Substitutions in a minibinder against a Pseudomonas CdiI immunity protein

The surface covered by the binder combined a loop near the target's N terminus, an adjoining hydrophobic patch, a short acidic stretch and a second cluster of nonpolar side chains. The target was a CdiI immunity protein domain-containing protein from Pseudomonas, and the sequence used may represent one domain of it. The 66-residue minibinder met this surface with an N-terminal loop and two helices. Every structure here was computed, and every binding outcome was inferred from those structures rather than measured.

Target sequence: MFPKLKFPSMRDELIGYLRGLSDINYQYRAWVQREASDTFYDELDYAIHFLFDDTGLATDARSWIGLVLLGEAEAQSVEDVVRSINELFLLHGVELEDAEYLATPEWMRIVESSKEALAVFLR

Starting binder: MEFRRSSLFEAYYYVARKELIYAAKDIIDFLEDDDDDDDDEELERLLDYFREVLDEFIKLWRKKNQ

Backbone model:
Amino acid sequence: MFPKLKFPSMRDELIGYLRGLSDINYQYRAWVQREASDTFYDELDYAIHFLFDDTGLATDARSWIGLVLLGEAEAQSVEDVVRSINELFLLHGVELEDAEYLATPEWMRIVESSKEALAVFLR
Amino acid sequence: MEFRRSSLFEAYYYVARKELIYAAKDIIDFLEDDDDDDDDEELERLLDYFREVLDEFIKLWRKKNQ
Repeated sequence: MFPKLKFPSMRDELIGYLRGLSDINYQYRAWVQREASDTFYDELDYAIHFLFDDTGLATDARSWIGLVLLGEAEAQSVEDVVRSINELFLLHGVELEDAEYLATPEWMRIVESSKEALAVFLR
Repeated sequence: MEFRRSSLFEAYYYVARKELIYAAKDIIDFLEDDDDDDDDEELERLLDYFREVLDEFIKLWRKKNQ
């Protein structure tokens, strides 16, 4: 039985972004090759805005426990994803195209941290 | 890629607003589906969820407009 969260639908959105960040093959198909349908569009920027702007998870993940996060383990996992993203931007700036980010050696750190976070969220 | 910064309050407001939209859509979808009209327990759950999110949103909305 899960504790009741105040914003479970926004948690579902967060999990969706973690799935996308954890799946390098999806990223190449959706963000670089544009294989999405005419009614679906995605890009790296959407995940970044969700974490950094829309929710503020990147600023204070722990403040969202009870709202979209179940506890400290989930908050720590989100902080780890955010840290890997910040490290990428520190090294390469914020102006690259998605395909260029995916080609950097540091990008796999984001994929790995996102896989670890998703594992925490799903169990 | 450009980042905007939002205050923590603005983030809570945005998130509560989106959650309320989701909760409302769940009720609409349930009520429009004739096959589920007799599931009183599910409707009660959806109404309780909506009420709780609405209460949170109203607090944030009032604070935003002060």

Each trial was made on the parent, meaning the best design up to that point, and was compared with it. All substitutions were in the binder.

Trial 1. K18→E reversed the charge of a residue in the binder's first helix that lay against target M10 and formed a salt bridge with target E13. The variant was predicted to bind worse and was set aside. E18 still touched M10, but the salt bridge was gone. The loss of that pairing was the likely cost, since a carboxylate cannot complement an acidic neighbour as lysine does.

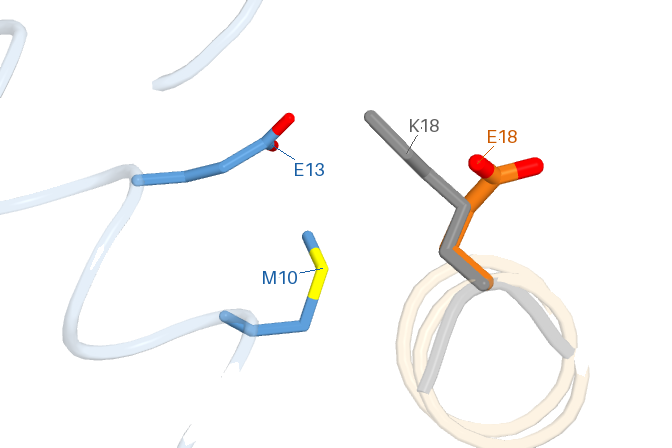
Close-up of K18→E with target M10 and E13, showing the old side chain in gray, the new one in orange and target residues in blue. Each close-up shows one of several predicted models, with close polar atoms joined by dashes; a bond that most other predictions lack is treated as absent in the text.

Trial 2. In the first helix, Y12 rested on target W64 and L67 and hydrogen-bonded to the side chain and backbone of target S63. Y12→W was predicted to weaken binding, so tyrosine stayed. Tryptophan kept the nonpolar contacts but made no hydrogen bond to S63. Elsewhere, binder L8 reached S63 and binder E19 lost its packing against target M10. The larger ring apparently did not make up for the missing hydroxyl.

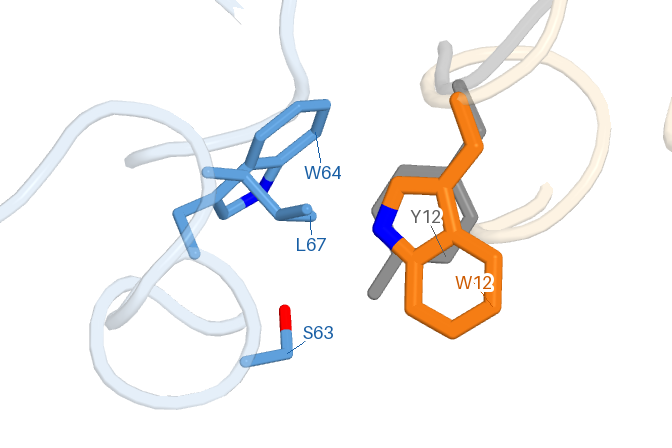
Close-up of Y12→W with target S63, W64 and L67.

Trial 3. Y14→K put a positive charge in the first helix, where tyrosine had leaned on target D54. This design was predicted to bind worse than the parent and was dropped. K14 remained against D54 and added a salt bridge to target D53 and a hydrogen bond to its backbone, while binder R4 lost its own backbone hydrogen bond to D53. The lysine may have competed with the binder's loop for the same aspartate.

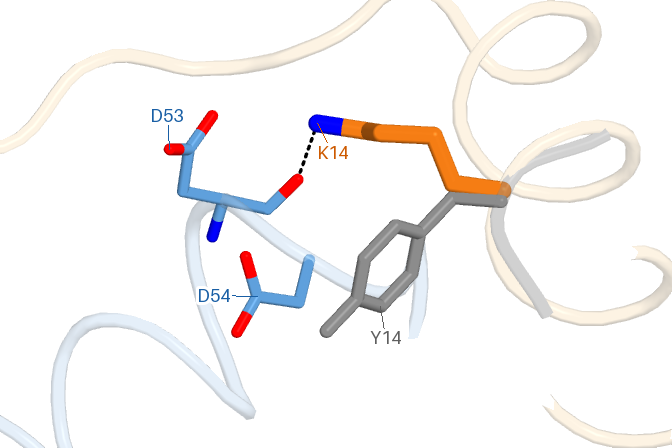
Close-up of Y14→K with target D53 and D54.

Trial 4. F3→Y, S6→P and A16→V were made together. In the binder's loop, F3 had sat among target I48, F89 and V94, and S6 had hydrogen-bonded to the backbone of target D53; in the first helix, A16 had touched target F7. The combination was predicted to weaken binding and was not kept. Y3 exchanged V94 for target F52, P6 lay against target D53 and G56, and V16 stayed on F7. Among other shifts, binder A11 left target W64 and binder Y12 lost its bond to the backbone of target S63. This trial alone could not assign the cost to any one substitution.

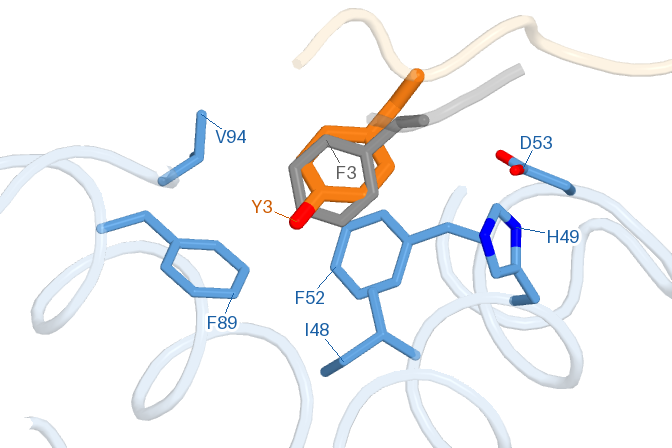
Close-up of F3→Y with target I48, F52, F89, V94 and nearby residues.

Trial 5. F3→I replaced the loop's aromatic contact with target I48, F89 and V94 by a smaller, branched side chain. The variant was predicted to bind better and became the parent. I3 held on to I48 and F89 and touched target F52 in place of V94. A compact aliphatic group probably fitted this nonpolar cluster more comfortably than a flat ring.

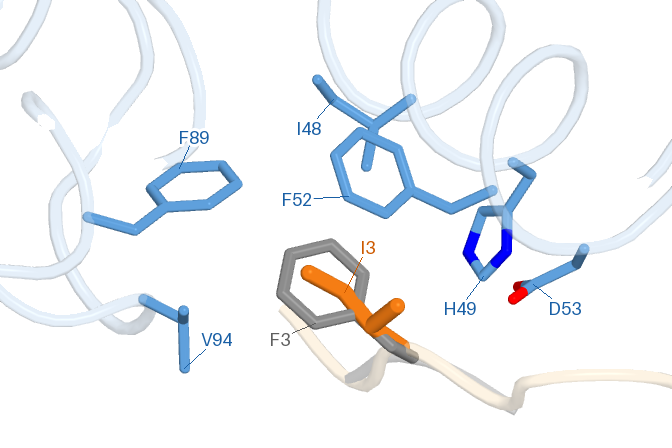
Close-up of F3→I with target I48, F52, F89, V94 and nearby residues.

Trial 6. S6→P was made alone, at the loop serine that hydrogen-bonded to the backbone of target D53. It was predicted to strengthen binding and was carried forward alongside I3. Proline gave up the hydrogen bond and settled against target D53 and G56, while binder Y22 lost its packing on target E13. Because its ring restricts the backbone, proline may have held the loop in a shape suited to the target.

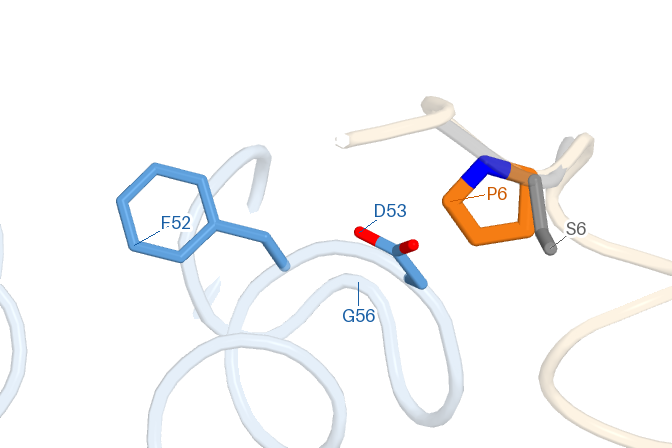
Close-up of S6→P with target F52, D53 and G56.

Trial 7. P6→Y placed a large aromatic residue where proline met target D53 and G56. The resulting design was predicted to bind far worse, and proline was retained. Y6 touched D53 but not G56, and added contacts from binder M1 to target L44 and from binder Y22 to target E13 did not compensate. Both serine and tyrosine lack proline's backbone constraint, and tyrosine may also have been too bulky for a close approach to G56.

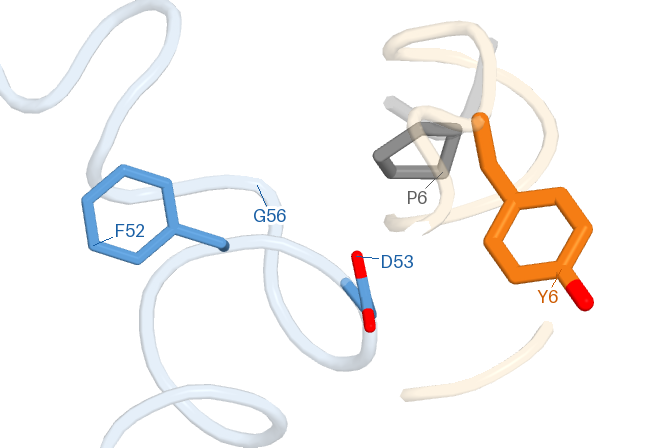
Close-up of P6→Y with target F52, D53 and G56.

Trial 8. A16→V, now on its own, enlarged the small first-helix residue facing target F7. The substitution was predicted to weaken binding and was discarded. V16 still touched F7, but its surroundings rearranged: binder Y12 moved from target L67 to F7, binder Y14 gained target T55, and binder A11 and E56 lost packing on target W64 and K6, respectively. The extra bulk plausibly disturbed the seating of the helix, and valine is also a poorer helix former than alanine.

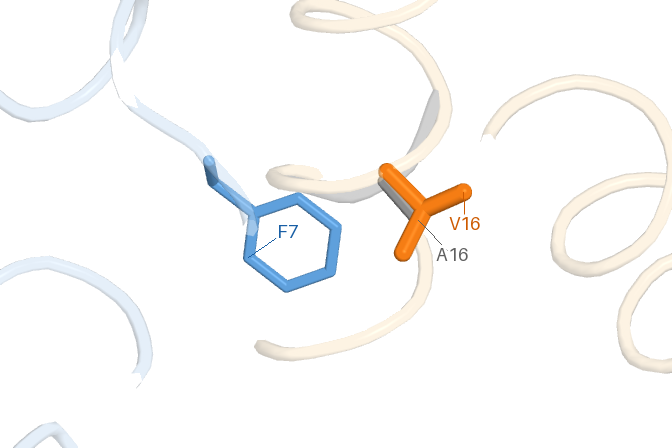
Close-up of A16→V with target F7.

Trial 9. R4→S shortened a loop residue whose backbone hydrogen-bonded to target D53. The variant was predicted to bind about as well as the parent, which remained in place. S4 preserved the backbone bond and added a side-chain hydrogen bond to D53. This suggested that the position contributed mainly through its main chain, with little to choose between the two side chains.

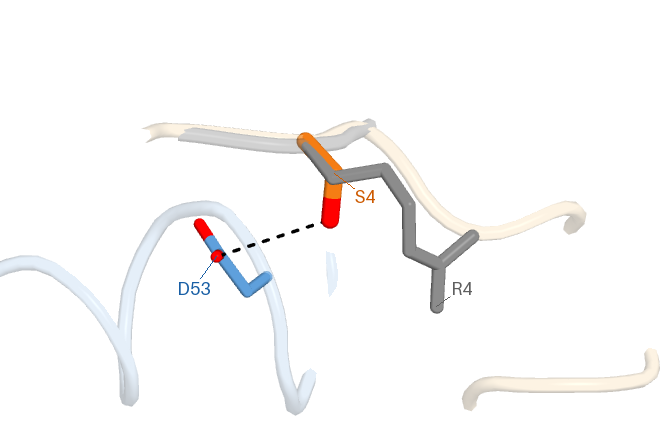
Close-up of R4→S with target D53.

Trial 10. I3→K introduced a charge at the loop position enclosed by target I48, F52 and F89. It was predicted to weaken binding greatly and was rejected. K3 left the cluster and only grazed target D53, and the backbone hydrogen bonds from binder M1 to target V94 and from binder R4 to D53 disappeared. Burying a charge among nonpolar groups is costly, and the wider losses suggested that isoleucine had anchored this part of the loop.

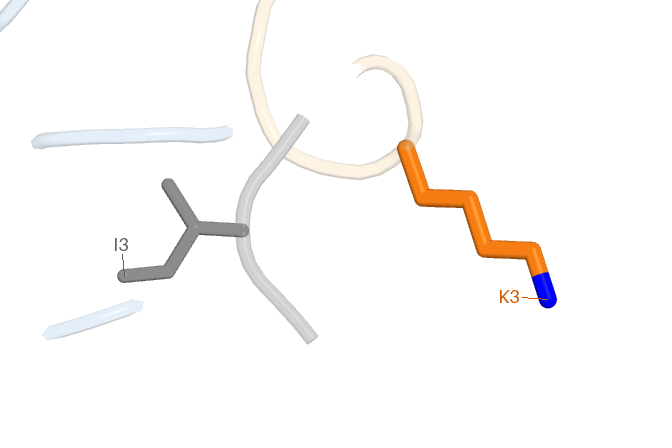
Close-up of I3→K, with the parent superimposed on the variant's pose.

Trial 11. I3→F restored the starting residue, this time with P6 present, where isoleucine contacted target I48, F52 and F89. With phenylalanine, the design was predicted to bind worse, so I3 stayed. The ring again touched I48, F89 and target V94 and missed F52. The preference for isoleucine, probably a matter of shape, therefore held with either serine or proline at binder position 6.

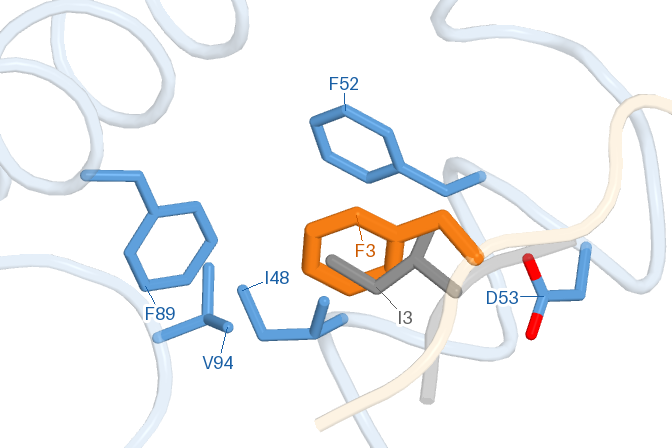
Close-up of I3→F with target I48, F52, D53, F89 and V94.

Trial 12. K18→N put a short, neutral amide in place of the lysine that lay on target M10 and paired with target E13. This variant was predicted to bind much worse and went no further. N18 retained the M10 contact without the salt bridge; binder E19 also lost its packing on M10, and binder Y49 its hydrogen bond to target S9. Both replacements at position 18 pointed to the value of the salt bridge. The additional losses might explain why asparagine fared worse against its parent than glutamate had, although the parents differed.

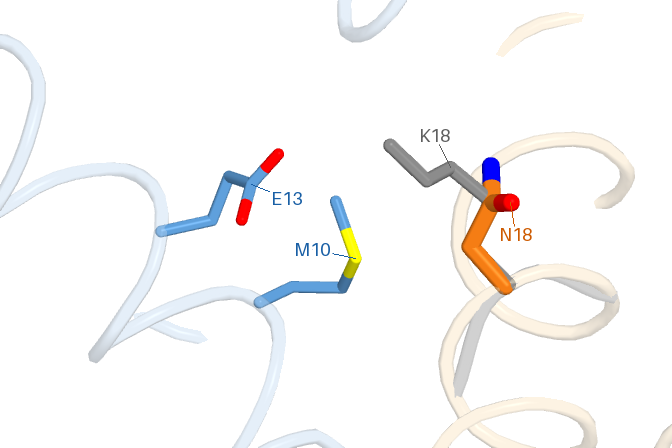
Close-up of K18→N with target M10 and E13.

Trial 13. Y22→R, E52→D and E56→D were combined. In the first helix, Y22 had touched target S9 and hydrogen-bonded to target E13. In the second, E52 had formed a salt bridge with target K4, and E56 one with target K6 while lying against K6 and target F7. Together they were predicted to weaken binding sharply, and none was adopted. The shorter aspartates preserved the salt bridges, but D56 no longer reached F7, R22 touched S9 without bonding to E13, and binder E19 lost its packing on target M10. Keeping the charge pairs was evidently not enough, though the separate effects were unresolved.

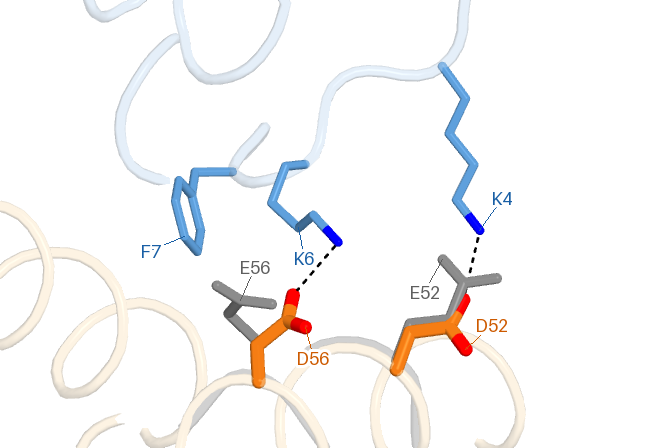
Close-up of E56→D and E52→D with target K4, K6 and F7.

Trial 14. E56→V removed the second-helix carboxylate that paired with target K6, on a side chain that also rested against K6 and target F7. The valine variant was predicted to bind worse, leaving the parent unchanged. V56 touched only F7, while binder Y22 regained packing on target E13. Glutamate probably suited the site because it served both K6 and F7, whereas valine and aspartate each reached just one of them.

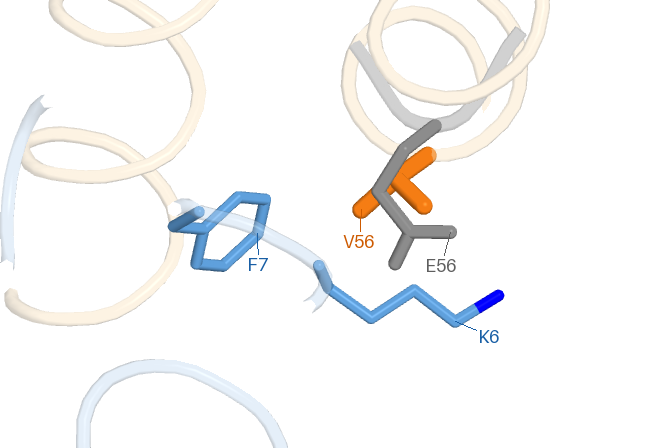
Close-up of E56→V with target K6 and F7.

Trial 15. M1→Q, R4→K and E19→S altered the loop and first helix. M1 had lain against target D45, I48 and F89, with backbone hydrogen bonds to target V94 and E95, and the R4 backbone had bonded to target D53. E19 had stretched along target F7 to M10, hydrogen-bonding to the S9 side chain and the backbone of S9 and M10. The design was predicted to bind far worse and was abandoned. Binder K4 kept the bond to D53, but Q1 touched only D45 and S19 only F7; binder Y49 switched from target S9 to the backbone of target K6. Position 1, position 19 or both were the likely cause, as glutamine is more polar than methionine and serine lacks glutamate's reach and charge.

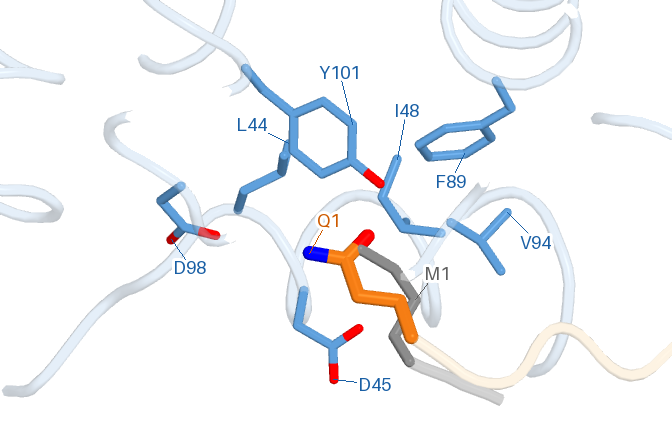
Close-up of M1→Q with target D45, I48, F89, V94 and nearby residues.

Trial 16. R5→L, Y14→K and V53→L were introduced together. R5 in the loop had touched target T59, Y14 had leaned on and hydrogen-bonded to target D54, and V53 in the second helix had scarcely reached target K6. The set was predicted to strengthen binding, and all three were kept. L5 met target F52, L53 met target F7, and K14 lay on D54 while hydrogen-bonding to the backbone of target D53. Binder Y12 gained F7, and binder Y12 and Y49 both formed hydrogen bonds with K6. Binder A11, Y49 and E52 lost their links to target W64, S9 and K4, respectively. The leucines' packing on aromatic rings was a plausible source of the gain, but neither was tested alone. Unlike in trial 3, binder R4 kept its bond to D53, so whether K14 helped or hindered here remained open.

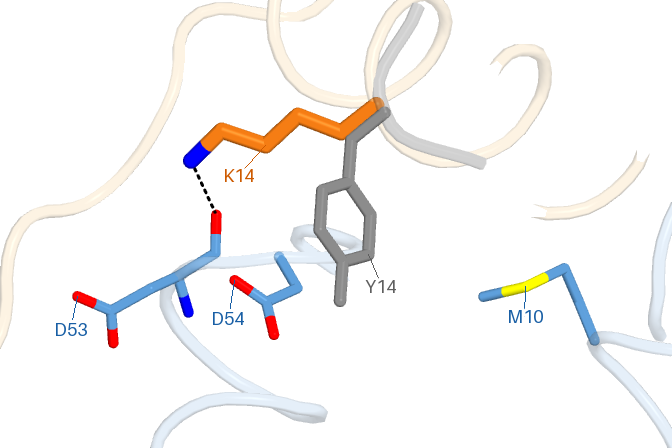
Close-up of Y14→K with target M10, D53 and D54.

The best design overall came from trial 16 and carried F3→I, R5→L, S6→P, Y14→K and V53→L. It was predicted to bind far better than the starting binder, and its interface was modelled with confidence.

Final binder: MEIRLPSLFEAYYKVARKELIYAAKDIIDFLEDDDDDDDDEELERLLDYFRELLDEFIKLWRKKNQ

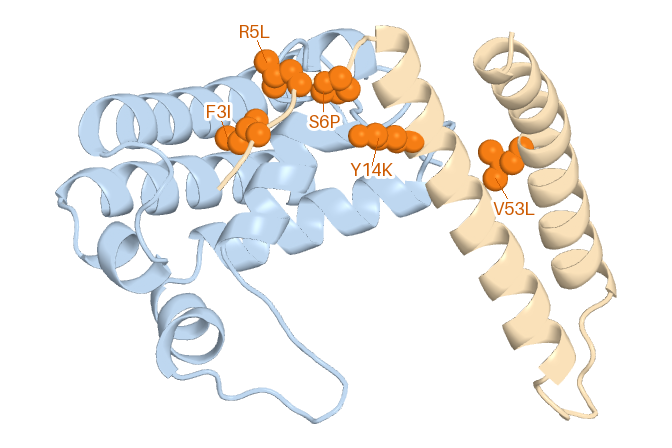
The whole final complex, with the target in pale blue, the binder in pale orange and side chains that differ from the start as orange spheres.

In the binder's loop, the predictions favored a compact hydrophobic anchor. Isoleucine was the best residue tried at position 3, against target I48, F52 and F89, and proline the best at position 6, against target D53 and G56. Binder M1 and L5 extended the nonpolar contact, though both were varied only in combinations. Position 4 bonded through its backbone and accepted serine as readily as arginine.

Along the binder's helices, the predictions favored tyrosine at 12 over target W64 and L67, a small residue at 16 facing target F7, lysine at 18 for target E13, and glutamate at 56 for target K6. Combined substitutions gave less direct support for binder E19 and Y22 beside target S9, and for binder L53 on target F7. Binder V15 sat in the hydrophobic patch but was never varied. The changes to avoid, by these predictions, were above all lysine at 3, a bulky ring at 6 and loss of the positive charge at 18. Phenylalanine at 3, tryptophan at 12, lysine at 14 on its own and valine at 16 or 56 carried smaller predicted costs.